# A helical minibinder on a CheW-like domain

The binder covers a patch of β-strands and adjoining loops on a CheW-like domain-containing protein from Acidobacteriota. Nonpolar side chains lie in the middle of this surface, with polar and acidic groups around the rim.

Target sequence: MKQRTDAVVTLSGGLTTQGCFFIAGGSARHTGPERVGDLLNSESGFFPFEIQSVGRAHTVLYNRHQVVMVALGGDEARGDPGYDVATRRFVSVLLSNGQRIVGAVRVYRPEGRDRLSDWARQPEPFRYFETADGMTLIVNVAHIIEVNEVTQS

Starting binder, 70 residues: MSEEEKEKEEERAFRQEYIKNLAEYFSLKSQAAETGSAAEKAELEKQARNTLKRIRRLRKSMRKRFGRNN

Co-folded model of the target and the binder:
């Protein structure tokens, strides 16, 4: 039985929707339940999303290539092995919809190979970002125009 | 209802309000990024900053009420 995980999805074309992902109880990547990041990084092109609307929720299929980013209610990134010790790079990210996000990314690479450019070379199409305000975001690399390292404010 | 169940219900209500404010914030930021009007952009950014203040207050309240941070 899948569980619902609340999120806000920003899509290309300016659409922002509030609803739920359907999350499996396990994952091939780690112990514990599947995370939204795992689902988005799967090889499937479409995923179901339950839109929260007045009076009735309904499910649509979103094309993951049209997802710009996802804002989460929780902090599932903390489940990554080495989260507490991973190098943090503070970045400014310009997205394809013109929005700019400032926050931190974690580079899960050894010292000496943990630069922003090493992060940029990772294969995952969707990456966690954590803002200074404590929001956990998942950002689609295909919708990143530029990433610049900044000083932590 | 047990005290544990009552606390879970209260926490769920706070999370629902938090998600609602996230939706508002990102909708405003998306609209601000898309508009060609400098005046409209400035107004949308102002509204987004106000929503972000609510988000910060909600996070602080959730931490205090439910012990989510060290």
């Amino acid at each position: 039985m899948k569980q619902r995980t609340d999120a806000v999805v920003t899509l290309s074309g300016g659409l922002t929707t509030q609803g739920c992902f359907f999350i499996a109880g396990g994952s091939a990547r780690h112990t514990g339940p599947e995370r939204v990041g795992d689902l988005l990084n799967s090889e499937s092109g479409f995923f179901p999303f339950e839109i929260q609307s007045v009076g009735r929720a309904h499910t649509v299929l979103y094309n993951r290539h049209q997802v710009v980013m996802v804002a989460l209610g929780g902090d599932e990134a903390r489940g990554d092995p080495g989260y507490d010790v991973a190098t943090r790079r503070f970045v400014s990210v310009l997205l394809s919809n013109g929005q700019r996000i400032v926050g931190a990314v974690r580079v899960y690479r050894p010292e000496g190979r943990d630069r922003l450019s090493d992060w940029a070379r990772q294969p995952e199409p969707f990456r966690y970002f954590e803002t200074a305000d404590g929001m956990t975001l998942i950002v689609n690399v295909a919708h990143i125009i530029e990433v610049n390292e900044v000083t932590q404010s | 209802m047990s005290e544990e169940e009552k606390e879970k219900e209260e926490e769920r209500a706070f999370r629902q309000e938090y998600i609602k404010n996230l939706a508002e914030y990102f909708s405003l930021k998306s609209q601000a990024a898309e508009t060609g009007s400098a005046a409209e952009k400035a107004e949308l950014e102002k509204q987004a900053r106000n929503t972000l203040k609510r988000i910060r207050r909600l996070r602080k309240s959730m931490r205090k009420r439910f012990g989510r941070n060290n």

All structures and binding outcomes here are computed, and none has been tested by experiment.

At the start, the binder's first helix lies across target V8, M69, A71, M135 and L137, while its second helix meets the loop at target D133. Each variant changes the current lead, initially the starting design, and its changes carry forward only if it becomes the new lead.

## The first helix across the strands

L22I + S27G alters binder residues that rest on target M135 and T16, respectively. This variant is predicted to bind far less avidly than the current lead. I22 keeps M135 and adds target V8, but G27 hardly reaches T16, and binder A33 leaves target Q99. Glycine removes a side chain and tends to loosen a helix, which may outweigh the added packing.

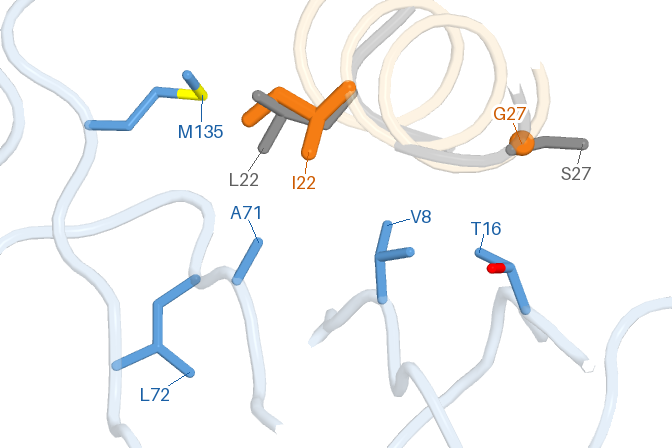
L22I + S27G near target V8, T16 and M135, with old side chains gray, new ones orange and target residues blue. Each close-up shows one of several predicted models, with close polar atoms joined by dashes; the text counts only contacts that most of the models share.

In I19V + L22M + S30G + R65L, the original I19 lies against target D6 and Q18, L22 meets target M135, S30 grazes target N97, Q99 and their neighbors, and R65 has no stable partner. Modeling suggests that the binder loses much of its affinity. M22 adds target A71, but V19 loses D6, and binder A23 and A33 lose target Q18 and Q99. The helix may be less well seated at both ends of the patch.

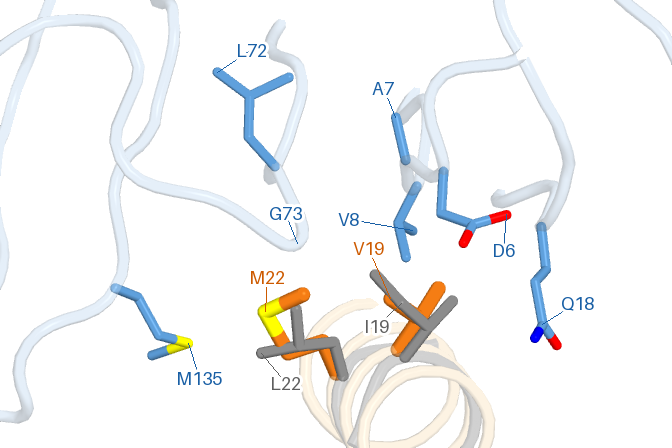
I19V + L22M beside target D6, Q18 and M135.

Y18W + A23N + S27N + R56H replaces the binder's contacts with target G73 (from Y18), V8 and Q18 (A23), T16 (S27) and D133 (R56, a salt bridge). My reading of the prediction is that binding weakens greatly. No reliable pose emerges. Crowding at A23 and loss of charge at R56 are plausible causes, but cannot be separated.

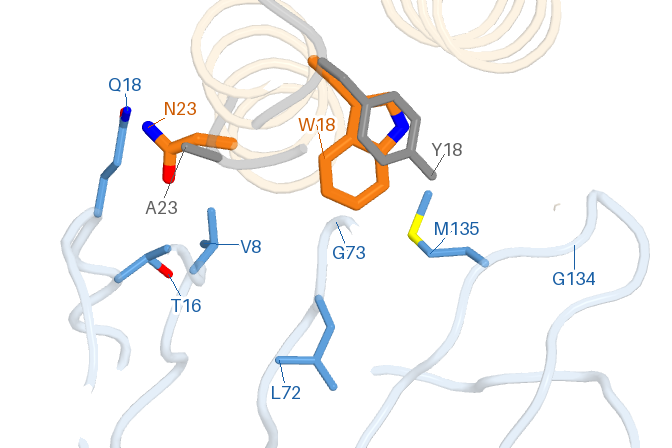
Y18W + A23N near target V8, Q18 and G73.

L22F + F26Y + E34K reaches the center, where L22 touches target M135 and F26 nestles among target M69, A71, M135 and L137; E34 only brushes the rim near target G14. Against the current lead, predicted binding is sharply diminished. The model cannot place this binder with confidence. A second ring may crowd the site, and a tyrosine hydroxyl would be costly to bury among nonpolar groups.

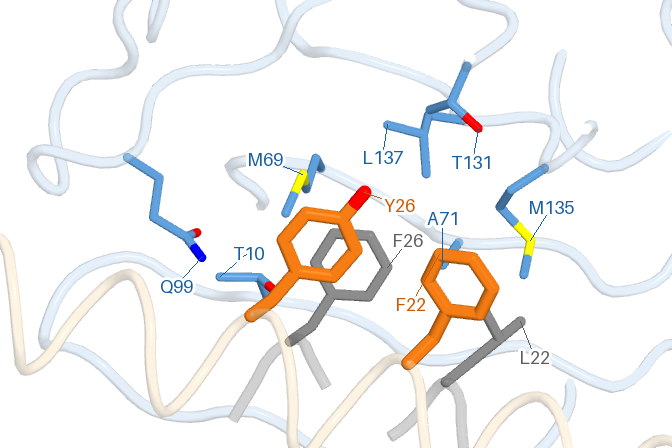
L22F + F26Y by target M69, A71, M135 and L137.

## The rim and the flanks of the first helix

Q16K + S30G changes a glutamine with no lasting target contact and the serine that skims target N97 and Q99. I'd call it a winner for predicted binding, and it becomes the current lead. K16 forms a salt bridge with target D6, while G30 only grazes Q99. The new charge pair is the likelier explanation, although it is not tested alone.

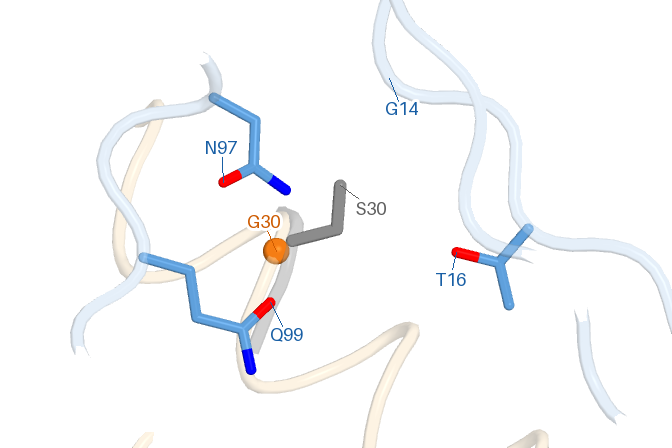
S30G beside target G14, T16, N97 and Q99.

In R15K + K16F + A23G, R15 lightly touches target G73, K16 pairs with target D6, and A23 fits against target V8 and Q18. The variant probably binds far less strongly, according to the model. Neither K15 nor F16 holds a target contact, and G23 scarcely reaches V8. Losing both the salt bridge and alanine's close-fitting methyl group could account for this.

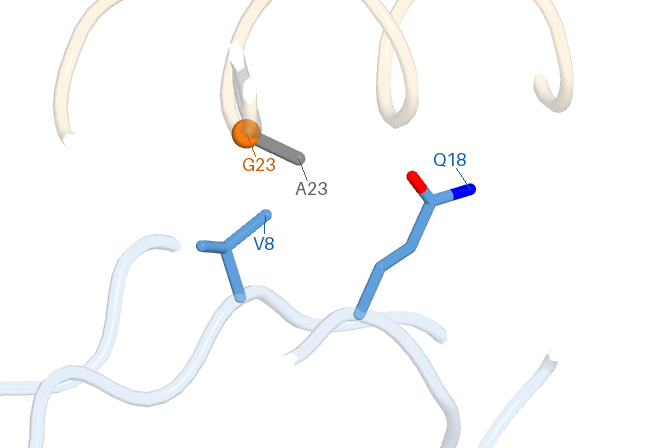
A23G opposite target V8 and Q18.

A33K + R56K replaces the alanine against target G98 and Q99 and the arginine paired with target D133. This variant is expected to bind much less avidly than the current lead. K33 trades Q99 for a hydrogen bond to the G98 backbone, and K56 keeps the salt bridge. The contacts do not explain so large a drop.

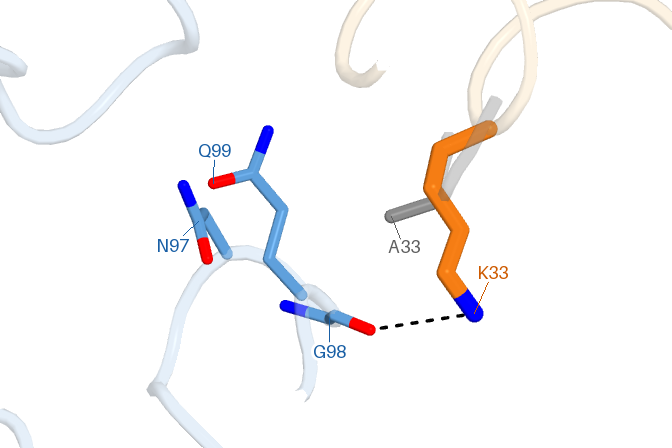
A33K beside target N97, G98 and Q99.

I19V + L22M + E34R + R65L revisits I19, against target D6 and Q18, and L22, against target M135; neither E34 nor R65 has a steady contact. Modeling suggests that the binder gains affinity, making this the current lead. V19 keeps its partners and adds target A7, M22 adds target A71, and R34 reaches target G14. Binder R15 and I55 also settle onto target G73 and M135.

The earlier variant containing I19V + L22M + R65L fared badly, yet differs from this one only in lacking K16 and R34. Those flanking charges may help seat the helix so that the central changes can be accommodated.

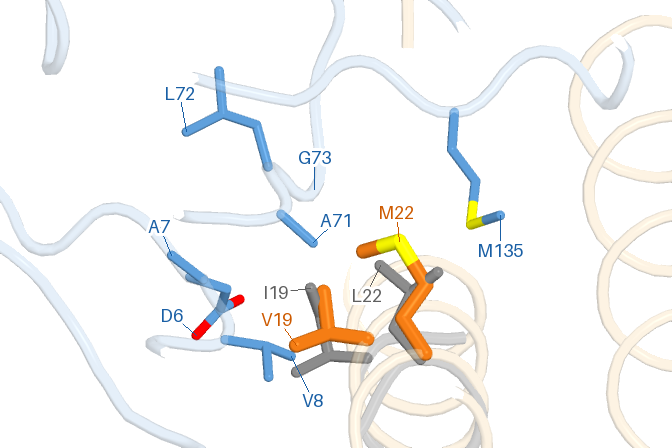
I19V + L22M near target D6, A7, A71 and M135.

## The nonpolar center and the loops around it

K16D + M22E + R59L alters K16, which bonds to target D6 and Q52; M22, which covers target A71 and M135; and R59, which hydrogen-bonds to the target G134 backbone. My guess from the model is that binding weakens severely. The binder adopts a different pose, with D16 unengaged, E22 bonded to target Q99 and L59 barely in contact. Acidic groups probably suit neither the neighborhood of D6 nor the nonpolar center.

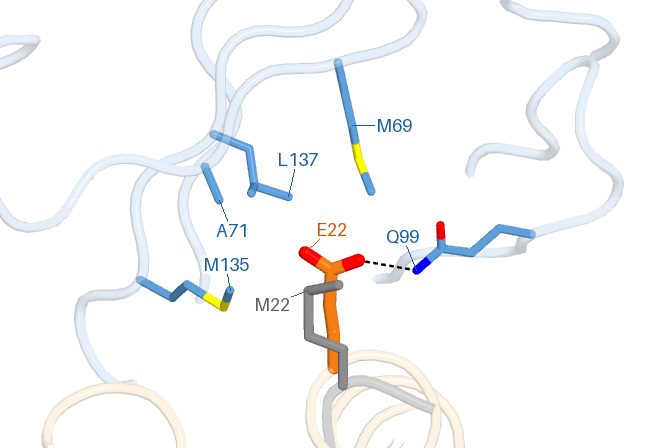
M22E near target A71, Q99 and M135, with the old binder laid onto the new pose.

In K29S + A33V + R68P, K29 lies on target Q99, A33 meets target G98 and Q99, and R68 skims target R78. Judged against the current lead, the changes confer improved predicted binding and are carried forward. S29 largely withdraws, V33 keeps alanine's partners, and P68 rests against R78. Binder R59 and R63 now form salt bridges with target D75, and binder Y18 hydrogen-bonds to the target G134 backbone. Removing a positive charge near R78 may let the second helix settle closer.

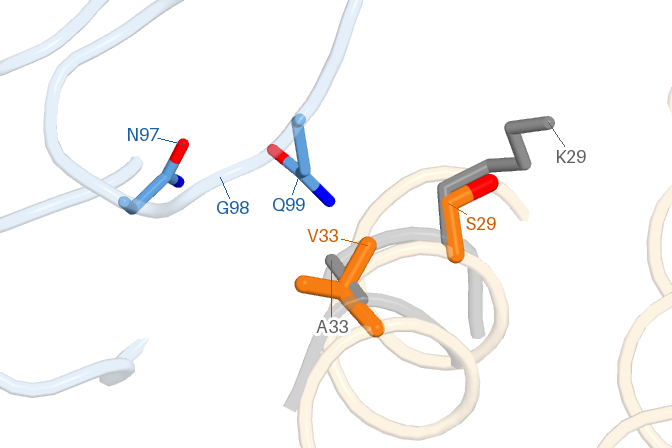
K29S + A33V beside target N97, G98 and Q99.

R15Q + Y25R + R56L + R59H replaces R15, bonded to the target G73 backbone; Y25, lying on target M135; R56, paired with target D133; and R59, which holds target D75 and G134. I'd call it a heavy loser for predicted binding. No dependable pose is found. Stripping arginines from the acidic loops while putting a charge beside M135 offers several possible reasons.

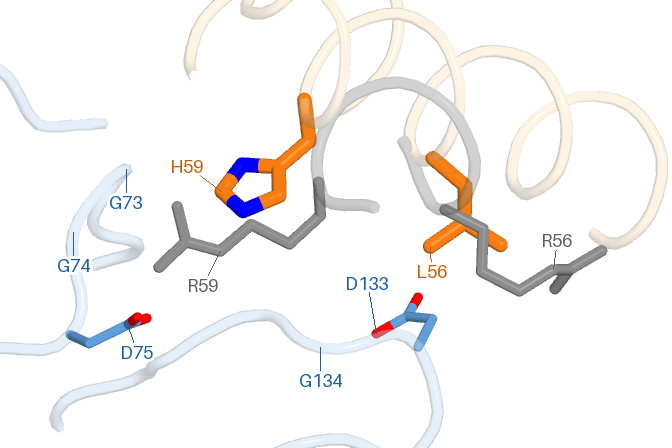
R56L + R59H near target D75, D133 and G134.

R34A + R59A trims one arginine that just brushes target G14 and another that engages target D75 and G134. The modeled variant probably binds less strongly. Neither alanine keeps a contact, and binder R63 also loses D75, although M22 gains target L72. R59 had more to lose, so it is the likelier source of the decline.

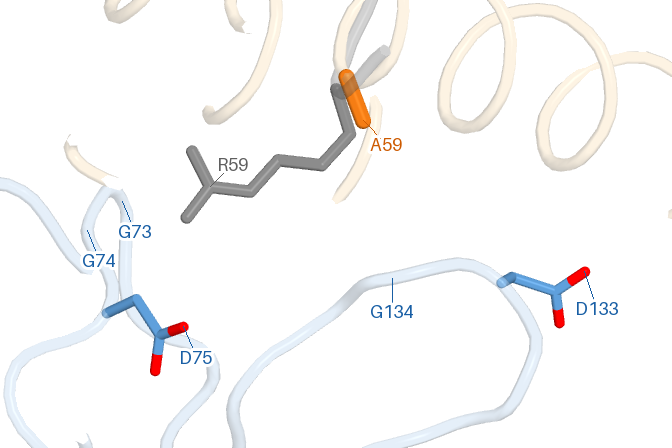
R59A near target D75, D133 and G134.

Y18F + M22F changes the tyrosine that lies on target G73 and bonds to the G134 backbone, along with the methionine over target A71 and M135. This variant is predicted to bind far less avidly than the current lead. It has no trustworthy pose, as with the earlier F22 variant. A rigid ring may fit poorly where methionine can bend, and the missing tyrosine hydroxyl could add to the cost.

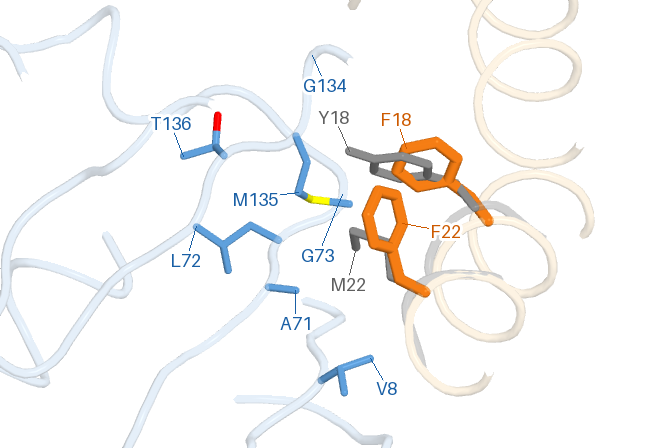
Y18F + M22F near target A71, G73, G134 and M135.

In V19R + G30R + R34N + P68R, V19 sits against target D6, A7 and Q18, G30 and R34 graze target Q99 and G14, and P68 meets target R78. Modeling suggests a large loss of affinity. R19 bonds to target D6 and Q52 and R30 reaches Q99, but N34 and R68 make no stable contact. The pose shifts, pulling binder R15 off target G73 and breaking binder Y18's bond to target G134. The long arginines may gain their contacts by displacing the helix.

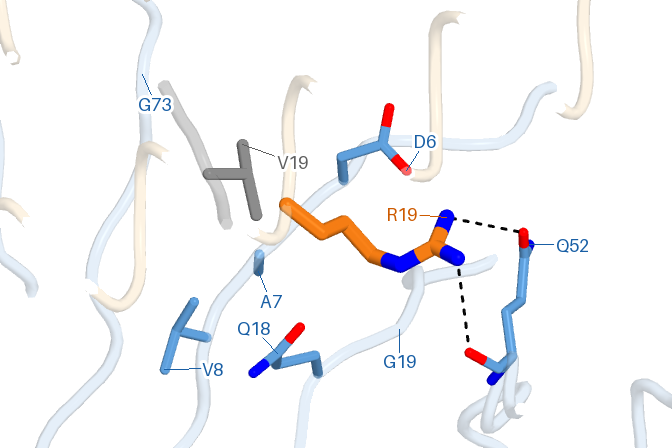
V19R near target D6, A7, Q18 and Q52.

M22S + F26I shrinks the pair covering target A71 and M135, where F26 also reaches target M69 and L137. My guess, based on the prediction, is that this weakens binding greatly. S22 hardly touches M135, and I26 meets only target V8 and M69. The smaller side chains appear to leave the center underfilled.

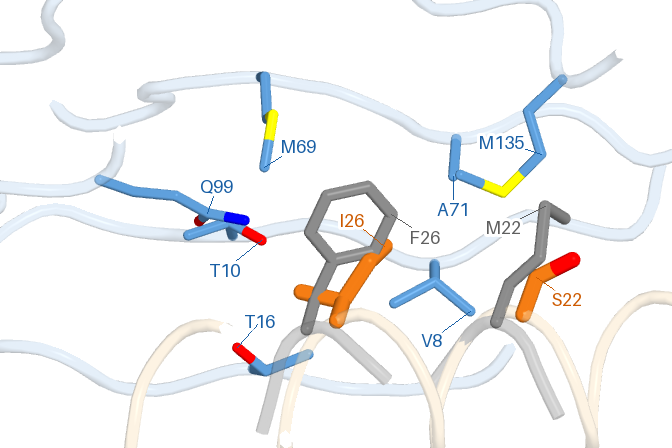
M22S + F26I near target V8, M69, A71 and M135.

## The edges at target Q99 and D133

In S29N + V33T + L52R + I55Y, S29 skims target Q99, V33 lies on target G98 and Q99, L52 meets target D133, and I55 meets target M135. Against the current lead, predicted binding is greatly diminished. N29 picks up Q99 as T33 loses it, and R52 and Y55 both bond to D133. Binder Y18, A23 and R59 lose their links to target G134, Q18 and D75. Extra bulk on the second helix may disturb the fit.

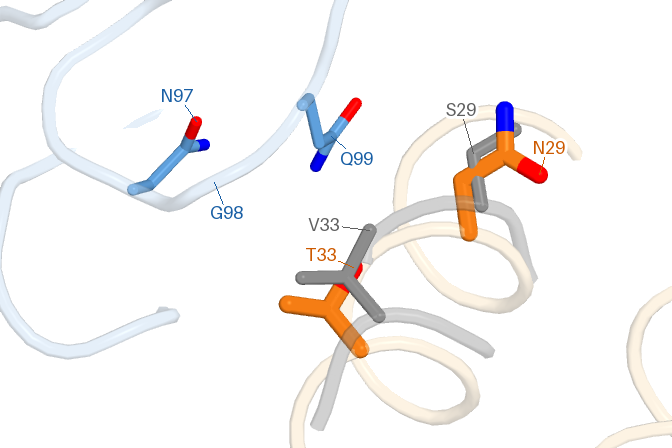
S29N + V33T beside target N97, G98 and Q99.

A13V + V33A + K46R + I55V changes A13 and K46, which have no steady contacts, and shortens V33, on target G98 and Q99, and I55, on target M135. I'd call it neutral for predicted binding, so the current lead stays. A33 and V55 keep those partners, suggesting that either small nonpolar size is tolerated. The same Y18, A23 and R59 links disappear here, so their loss alone cannot explain the preceding result.

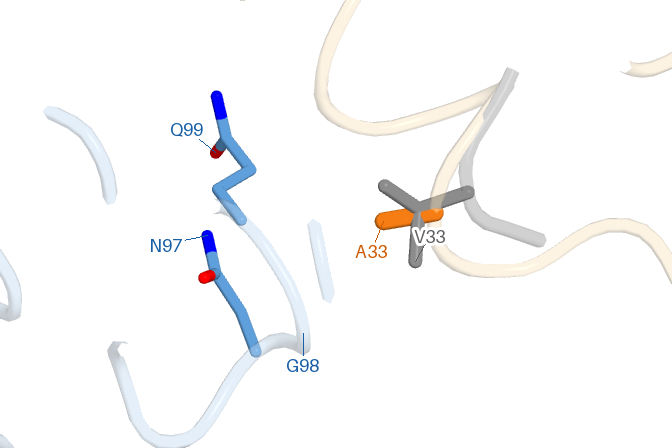
V33A beside target N97, G98 and Q99.

## What the target favors

The best design combines Q16K + I19V + L22M + K29S + S30G + A33V + E34R + R65L + R68P. It has a confidently modeled interface and is predicted to bind far better than the start.

Final binder: MSEEEKEKEEERAFRKEYVKNMAEYFSLSGQAVRTGSAAEKAELEKQARNTLKRIRRLRKSMRKLFGPNN

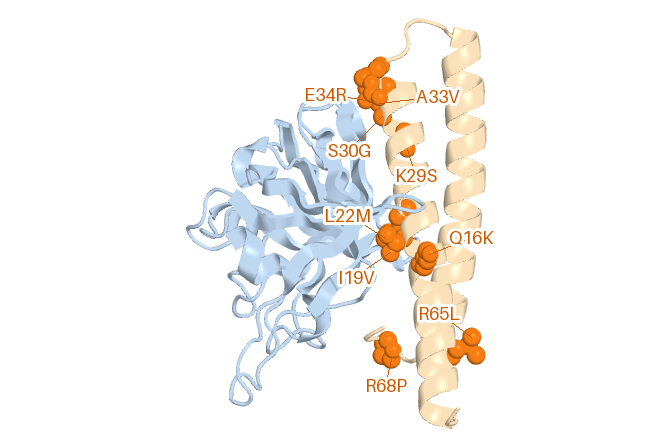
The whole final complex, with the target pale blue, the binder pale orange and side chains that differ from the start as orange spheres.

The predictions favor a nonpolar center, with binder F26 on target M69, A71, M135 and L137, and flexible M22 alongside. Binder Y18 covers target G73, and Y25 lies on target M135. Compact side chains suit the flanks: valine at binder position 19, alanine at 23, serine at 27, and alanine or valine at 33. Around the rim, the models favor binder K16 toward target D6, R56 at target D133, R59 and R63 at target D75, and uncharged P68 by target R78.

They disfavor aromatic, acidic or very small residues at binder position 22, replacement of F26, and long charged side chains at 19 or 33. Because every variant combines changes, these preferences are inferences. New salt bridges appear in poorly rated variants too, so judge each by whether the rest of the interface stays seated.